# Side-chain swaps in a minibinder against a transcriptional regulator

The target was a transcriptional regulator from the Bacteroidota/Chlorobiota group.

Target sequence: MGVDPKVQEHCAQIMRIAHKRFHKTEKKRVSVDRINNKLALSKPELRQALELLAEKGLLSLETIGGPWLYGHIKLTKKGVEYVQKIEKKKV

Starting binder sequence: NDDEIDYTLTIRLNGEILRTERVSRREARRIIRRYERIAERLERRGLAIAFLEEDDDGWFLSIYWDNPYPEDEDDAINRFNVLIER

The predicted pose of the binder on its target:
Amino acid sequence: MGVDPKVQEHCAQIMRIAHKRFHKTEKKRVSVDRINNKLALSKPELRQALELLAEKGLLSLETIGGPWLYGHIKLTKKGVEYVQKIEKKKV
Amino acid sequence: NDDEIDYTLTIRLNGEILRTERVSRREARRIIRRYERIAERLERRGLAIAFLEEDDDGWFLSIYWDNPYPEDEDDAINRFNVLIER
Repeated sequence: MGVDPKVQEHCAQIMRIAHKRFHKTEKKRVSVDRINNKLALSKPELRQALELLAEKGLLSLETIGGPWLYGHIKLTKKGVEYVQKIEKKKV
Repeated sequence: NDDEIDYTLTIRLNGEILRTERVSRREARRIIRRYERIAERLERRGLAIAFLEEDDDGWFLSIYWDNPYPEDEDDAINRFNVLIER
């Protein structure tokens, strides 16, 4: 229930980057490496934020080579709508 | 103008920057094409998988392959990235 504010900030950062990629490419699928090259989160921080976002239904996770080894995320319909609402509030 | 130096190349392996430099668009196309050919050869031999993202601002090529000597589960896959963008 209570989410660490640091994790919440990481989640917001991830969603902003994913939405920006979605706008540029019209593709819901985004490389985890591309996201984290910008954020430089530790492996535990990144994993925790990604898994929380997936738990909330905002993205799904795609692994490469084994469990917990995420290569890509895919924005869900809920995730796209979520970030679009955030973008409108900032305007 | 394809000869103006207005892109940044960043090559990473497992998060560590191996190479970063400013390049022209012509150089960027040449570099991406070279790595794409390498990736295709590796994929045909079953040695790697690769993904290319391309848009108006540049290219992001990722190549993944098994690490034969991982120290832990987080190191089980090598992650090679070629990012070129303006």

All structures and binding outcomes here were estimated by computation, and none was measured.

1. For the starting binder, Asp55Ala with Ser62Arg was predicted to hinder binding greatly. Asp55 had formed a salt bridge with target Arg21, while Ser62 only grazed target Ser31. The variant could not be placed reliably on the target. Removing an acid and adding a base plausibly suited this arginine-rich surface poorly.

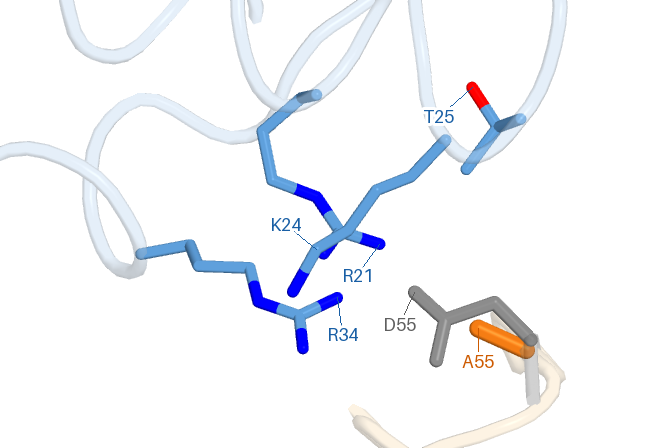
Asp55Ala overlaid on the earlier pose near target Arg21 and Lys24, with the old side chain gray, the new one orange and target residues blue. Each close-up shows one of several predicted models, with close polar atoms joined by dashes; the text follows the consensus of the predictions, so the two can differ.

2. The Phe60Glu and Arg79Trp variant, modelled with the target, seemed a far weaker binder. Phe60 had lain against target Ser31, Asp33 and Arg34. Arg79 had paired with target Asp33 and hydrogen-bonded to the target backbone at Tyr70. No dependable complex emerged, perhaps because the swaps brought a negative charge toward Asp33 while removing its positive partner.

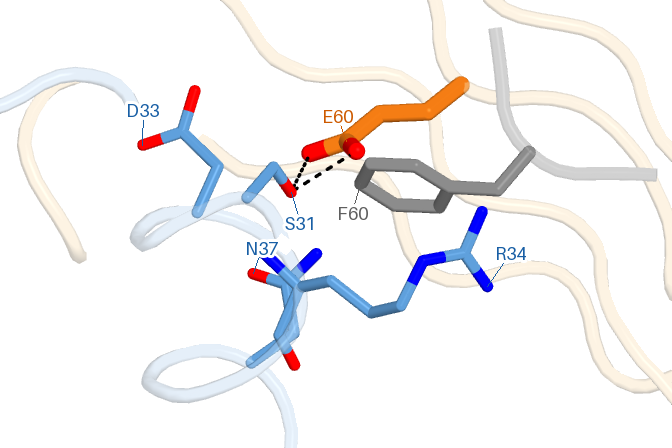
Phe60Glu beside target Ser31, Asp33 and Arg34.

3. Next came Phe60Tyr with Tyr64Lys, which was predicted to hurt binding badly, leaving the binder's position uncertain. Binder Tyr64 had hydrogen-bonded to target Asp33 and packed against target Ile64. Lysine could complement the acid but offered no ring for packing, and even the hydroxyl added at position 60 may have been hard to accommodate.

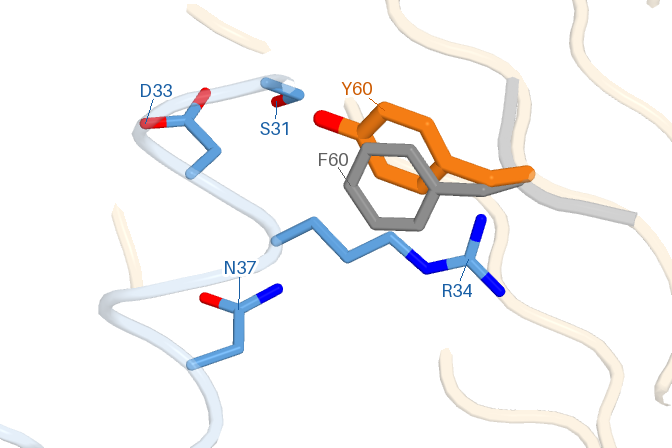
Phe60Tyr overlaid on the earlier pose near target Ser31, Asp33 and Arg34.

4. The Tyr64Lys and Asp74Tyr variant was expected to bind much less tightly than the working design, still the starting sequence. Asp74, in a binder loop, had rested against target Lys43 and formed a salt bridge with target Arg47. Again no reliable complex formed. Suspicion fell on Tyr64Lys, shared with the previous variant, although it was never tested alone.

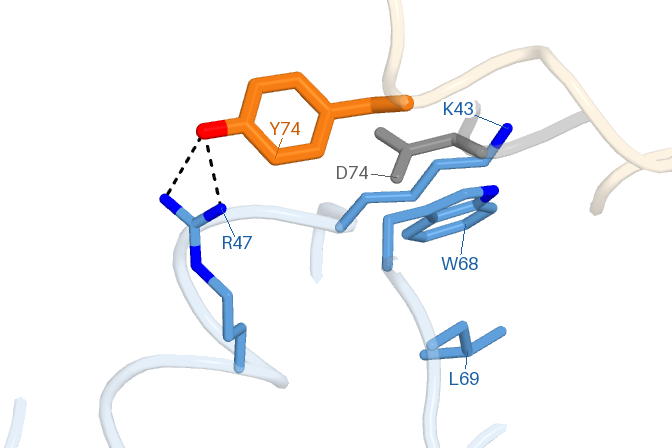
Asp74Tyr beside target Lys43, Arg47 and Trp68.

5. For this binder, Glu73Met with Glu85Lys was computed to impair binding severely. Glu73 had only brushed target Trp68 and Leu69, and Glu85 target Arg34. Such light contacts hardly explained why the model found no convincing arrangement, though lysine at 85 might have been repelled by Arg34.

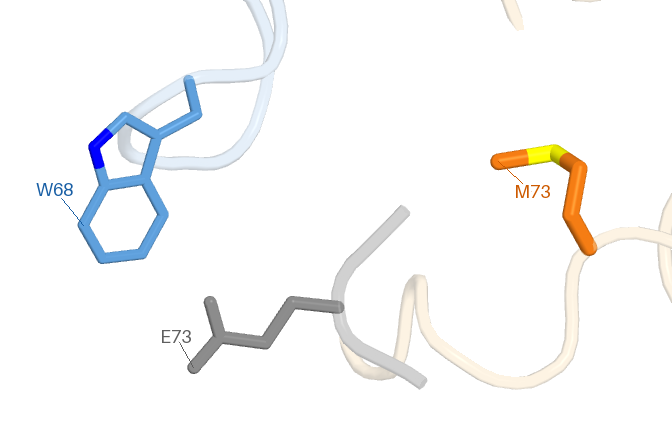
Glu73Met overlaid on the earlier pose near target Trp68.

6. Modelled with the target, the Phe60Asn and Glu85Gln variant appeared far weaker and had no trustworthy placement. Asparagine lacked the broad ring that had covered target Ser31, Asp33 and Arg34, and glutamine removed a charge complementary to Arg34. Either loss could have mattered.

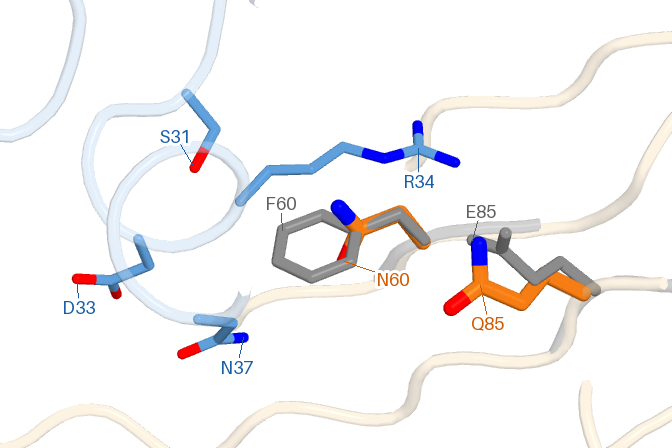
Phe60Asn and Glu85Gln overlaid on the earlier pose near target Ser31, Asp33, Arg34 and Asn37.

7. The next pair, Glu40Arg with Asp74Tyr, was predicted to help binding. Position 40, in the binder's helix, made no lasting target contact with either side chain. Tyr74 gave up the salt bridge but packed against target Lys43, Pro44 and Arg47, whose hydrocarbon portions can suit an aromatic ring. That packing was the likelier source of the gain, though a contribution from Arg40 could not be excluded. This variant became the working design.

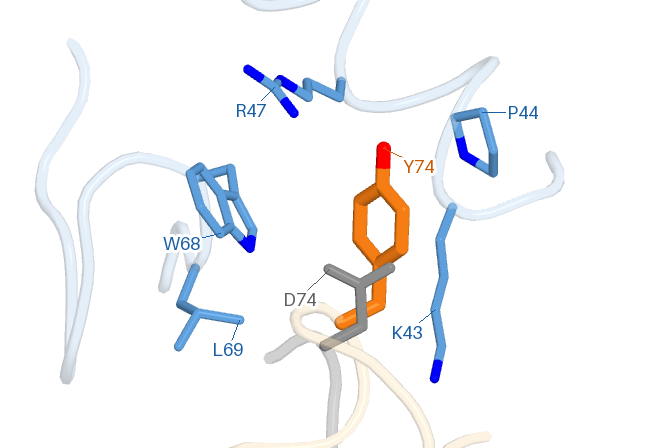
Asp74Tyr beside target Lys43, Pro44 and Arg47.

8. The Glu73Gln and Ile77Val variant was expected to bind about as tightly as the working design. Gln73 leaned on target Trp68 as the glutamate had, suggesting that charge was unnecessary there. The shorter Val77 only skimmed target Ile64 and Leu69, where isoleucine had packed. Neither swap was kept.

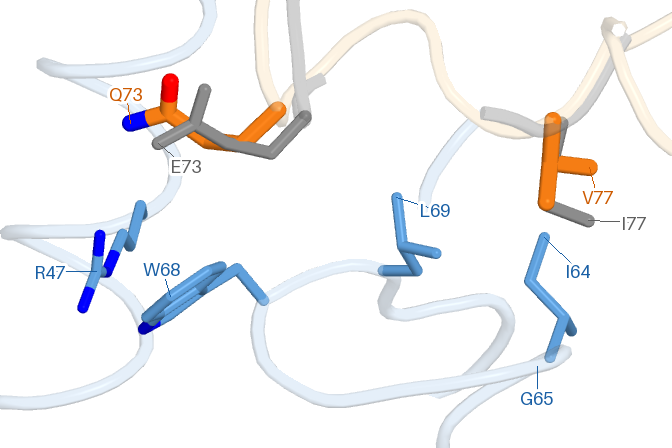
Glu73Gln and Ile77Val beside target Ile64, Trp68 and Leu69.

9. For this binder, Arg12Asn with Glu53Leu was predicted to hinder binding greatly. Arg12 had packed against target Asn37, and Glu53, on the binder's third strand, had formed salt bridges with target Arg21 and Arg34. The variant found no credible fit, possibly because leucine left those arginines without their shared counter-charge.

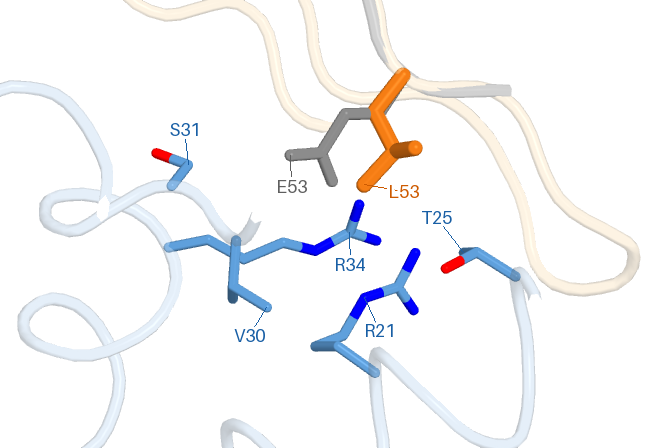
Glu53Leu overlaid on the earlier pose near target Arg21 and Arg34.

10. The Arg12Trp and Ile77Thr variant seemed a much weaker binder in the model. Trp12 reached target Asp33 as well as Asn37, and Thr77 still packed against target Ile64 and Leu69. However, binder Phe60 and Tyr64 lost their contacts with Asp33, and Tyr74 left target Pro44. The bulky tryptophan may have crowded the interface, or the polar threonine may have suited its greasy neighbors poorly.

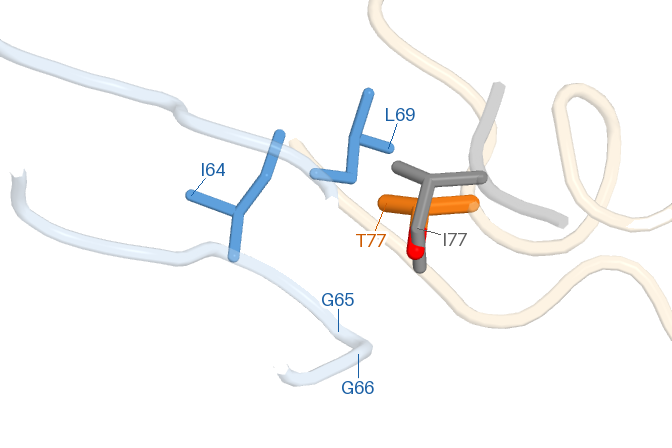
Ile77Thr beside target Ile64 and Leu69.

11. Then came Asp55Ser with Arg79Asn, predicted to hurt binding badly. Asp55 had paired with target Arg21 and rested on target Lys24, while Arg79 had engaged target Asp33 and the Tyr70 backbone. No reliable complex remained, suggesting that short, neutral polar groups could not replace at least one of these charges.

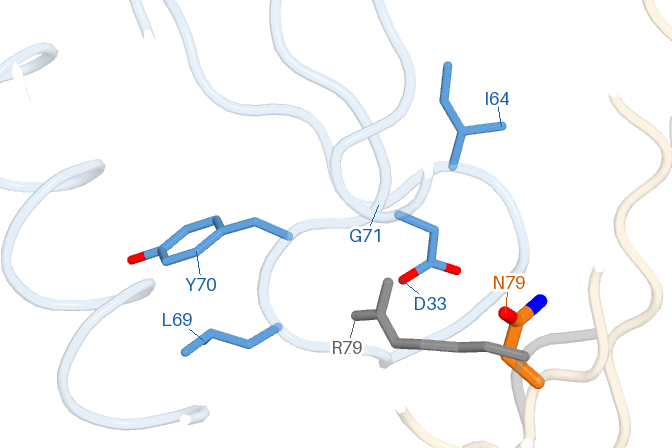
Arg79Asn beside target Asp33 and Tyr70.

12. The Glu4Ala and Glu73Pro variant was expected to bind more tightly than the working design. Binder position 4 had no persistent target contact before or after, and Pro73 merely grazed target Trp68 and Leu69, where glutamate had packed on Trp68. Yet new hydrogen bonds joined binder Tyr74 to target Arg47 and binder Asn81 to target Asn37. Proline, which restricts backbone motion, may have steadied the loop carrying Tyr74, although its effect was not isolated. Both swaps entered the working design.

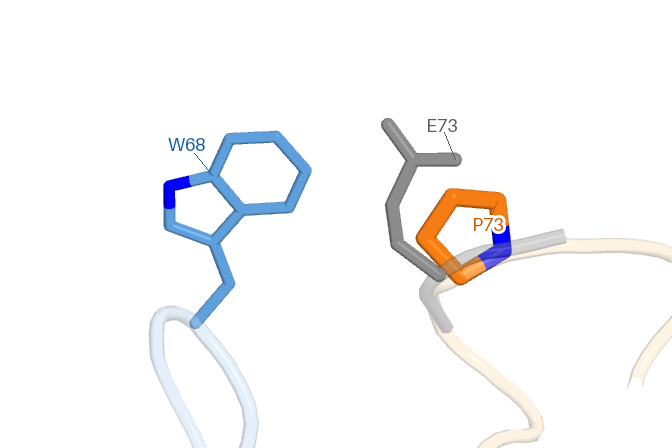
Glu73Pro beside target Trp68.

13. For this binder, Arg19Tyr with Leu47Glu was computed to hinder binding. Neither position, on the second strand and in a loop respectively, held a steady target contact before or after. Elsewhere, binder Phe51 lost its packing on target Arg29, while binder Asp57 gained packing on target Lys24. The contacts offered no clear cause.

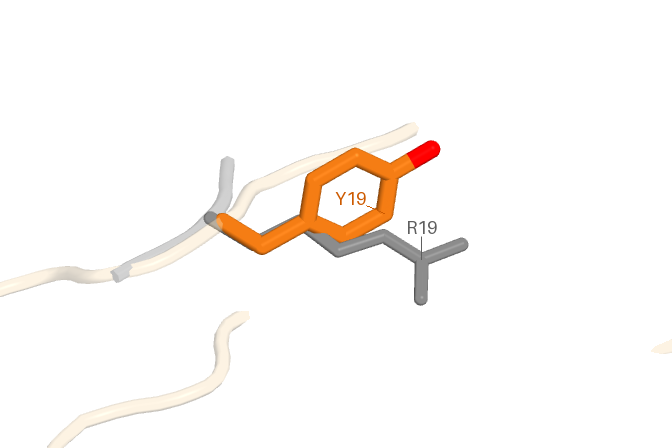
Arg19Tyr, with no target residue close enough to be drawn.

14. In the modelled complex, the Glu36Leu and Phe51Pro variant appeared far weaker. Binder position 36 stayed out of regular contact. Phe51 had packed against target Arg29 and His72, whereas proline scarcely reached Arg29. Binder Ile77 also lost target Leu69, and Asn81 its hydrogen bond to target Asn37. Besides removing an aromatic surface, proline may have distorted the third strand.

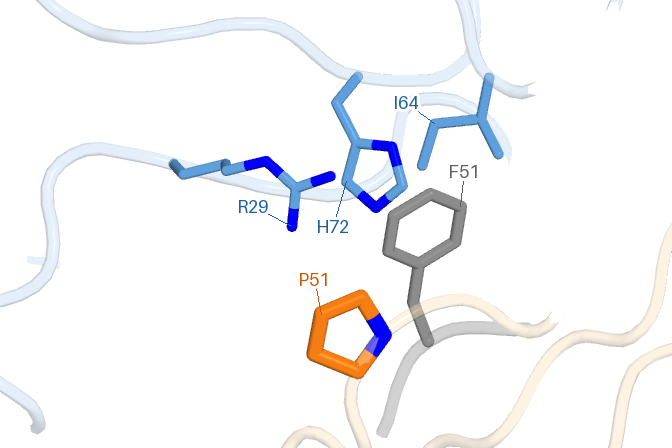
Phe51Pro beside target Arg29 and His72.

15. The following pair, Glu53Ser with Glu85Lys, was predicted to damage binding severely. In the working design, both glutamates formed salt bridges with target Arg34, and Glu53 also with target Arg21. The variant could not be positioned with confidence, consistent with exchanging attraction to this basic patch for repulsion.

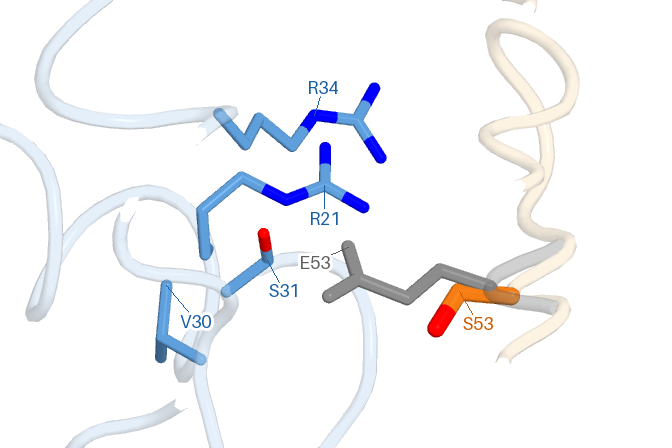
Glu53Ser overlaid on the earlier pose near target Arg21 and Arg34.

16. The Pro73Ala and Leu83Gly variant was expected to bind much less tightly than the working design. Pro73 had only brushed target Trp68 and Leu69, and Leu83 target Arg34, so lost contacts poorly explained the absence of a dependable complex. Glycine may have loosened the fifth strand, or alanine the loop before it.

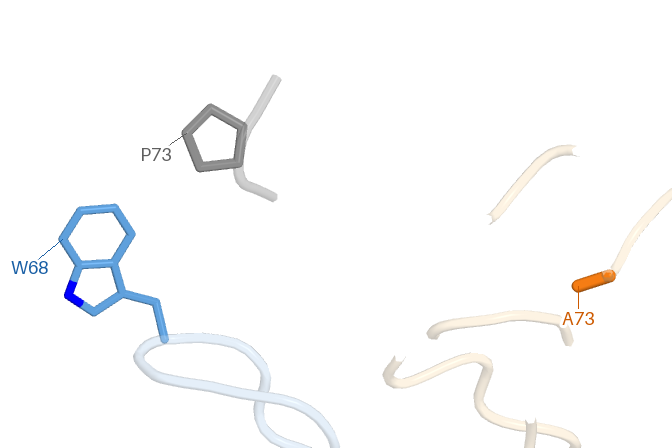
Pro73Ala overlaid on the earlier pose near target Trp68.

17. For this binder, Ile77Thr with Leu83Trp was predicted to hinder binding greatly. Thr77 only skimmed target Ile64, Gly65 and Gly66, while Trp83 pressed against target Asp33, Arg34 and Asn37. The binder shifted: its Asp55 gained a salt bridge with Arg34, but Arg12 lost Asn37, and Phe60 lost Asp33 and target Ser31. As in variant 10, tryptophan near Asp33 may have displaced existing contacts, but both variants also carried Thr77.

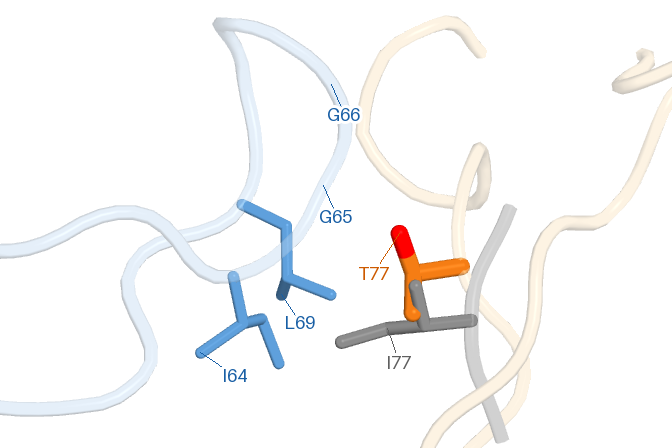
Ile77Thr beside target Ile64, Gly65 and Gly66.

18. The Phe51Leu and Tyr74Glu variant, as modelled, seemed a far weaker binder. Leu51 kept target His72 but lost target Arg29. Glu74 formed a salt bridge with target Arg47 but gave up tyrosine's packing on target Lys43, Pro44, Arg47 and Trp68. New contacts elsewhere, including a hydrogen bond from binder Arg12 to target Asn37, apparently did not compensate for losing the rings.

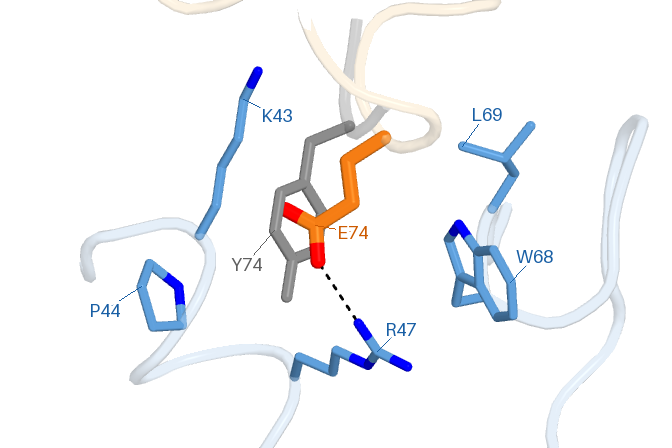
Tyr74Glu beside target Lys43, Pro44, Arg47 and Trp68.

19. The pair Phe51Val and Arg79Leu was predicted to hurt binding badly, and yielded no reliable complex. Valine offered little surface for target Arg29 and His72, and leucine's side chain could neither pair with target Asp33 nor hydrogen-bond to the Tyr70 backbone. Either change might have been responsible.

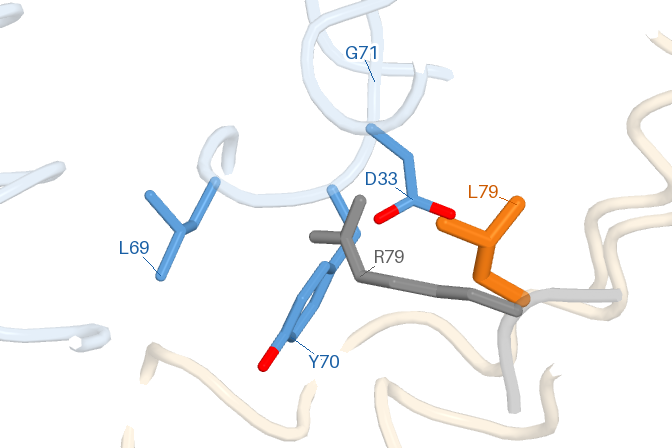
Arg79Leu beside target Asp33 and Tyr70.

The best design overall was variant 12, carrying Glu4Ala, Glu40Arg, Glu73Pro and Asp74Tyr. It was predicted to bind far better than the starting design, with a confidently modelled interface.

Final binder sequence: NDDAIDYTLTIRLNGEILRTERVSRREARRIIRRYERIARRLERRGLAIAFLEEDDDGWFLSIYWDNPYPEDPYDAINRFNVLIER

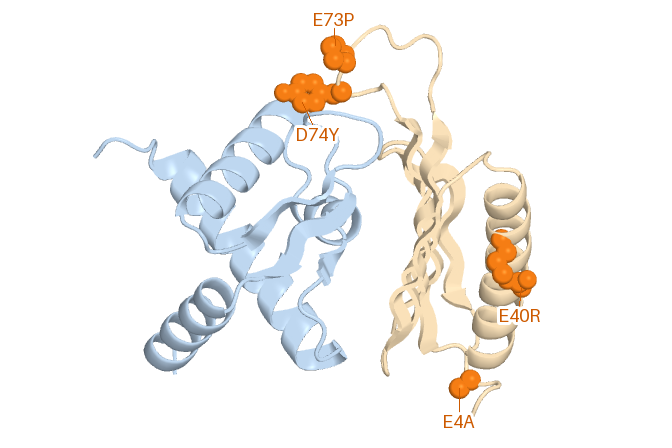
The final complex, with the target pale blue, the binder pale orange and side chains that differ from the start as orange spheres.

Because swaps came in pairs, the preferences at individual positions remained inferences. The predictions favored binder acids facing the target's basic residues: Glu53 and Asp55 for Arg21, Glu53 and Glu85 for Arg34, Asp57 for Lys24, and Asp75 for Lys43. Target Asp33 was served by the positive charge of binder Arg79 and by hydrogen bonds from Tyr64 and Asn81, while binder Arg12 and Asn81 met target Asn37.

The predictions also favored aromatic rings on the binder: Phe51 against target Arg29 and His72, Phe60 over target Ser31, Asp33 and Arg34, Tyr64 against target Ile64, and Tyr74, rather than an acid, along target Lys43, Pro44, Arg47 and Trp68. Proline appeared to suit binder position 73, and isoleucine or valine position 77, beside target Ile64 and Leu69. The changes to avoid, on this computed evidence, were removing the charges at binder positions 53, 55, 79 or 85, replacing those aromatic residues, and introducing tryptophan at 12 or 83, threonine at 77 or glycine at 83.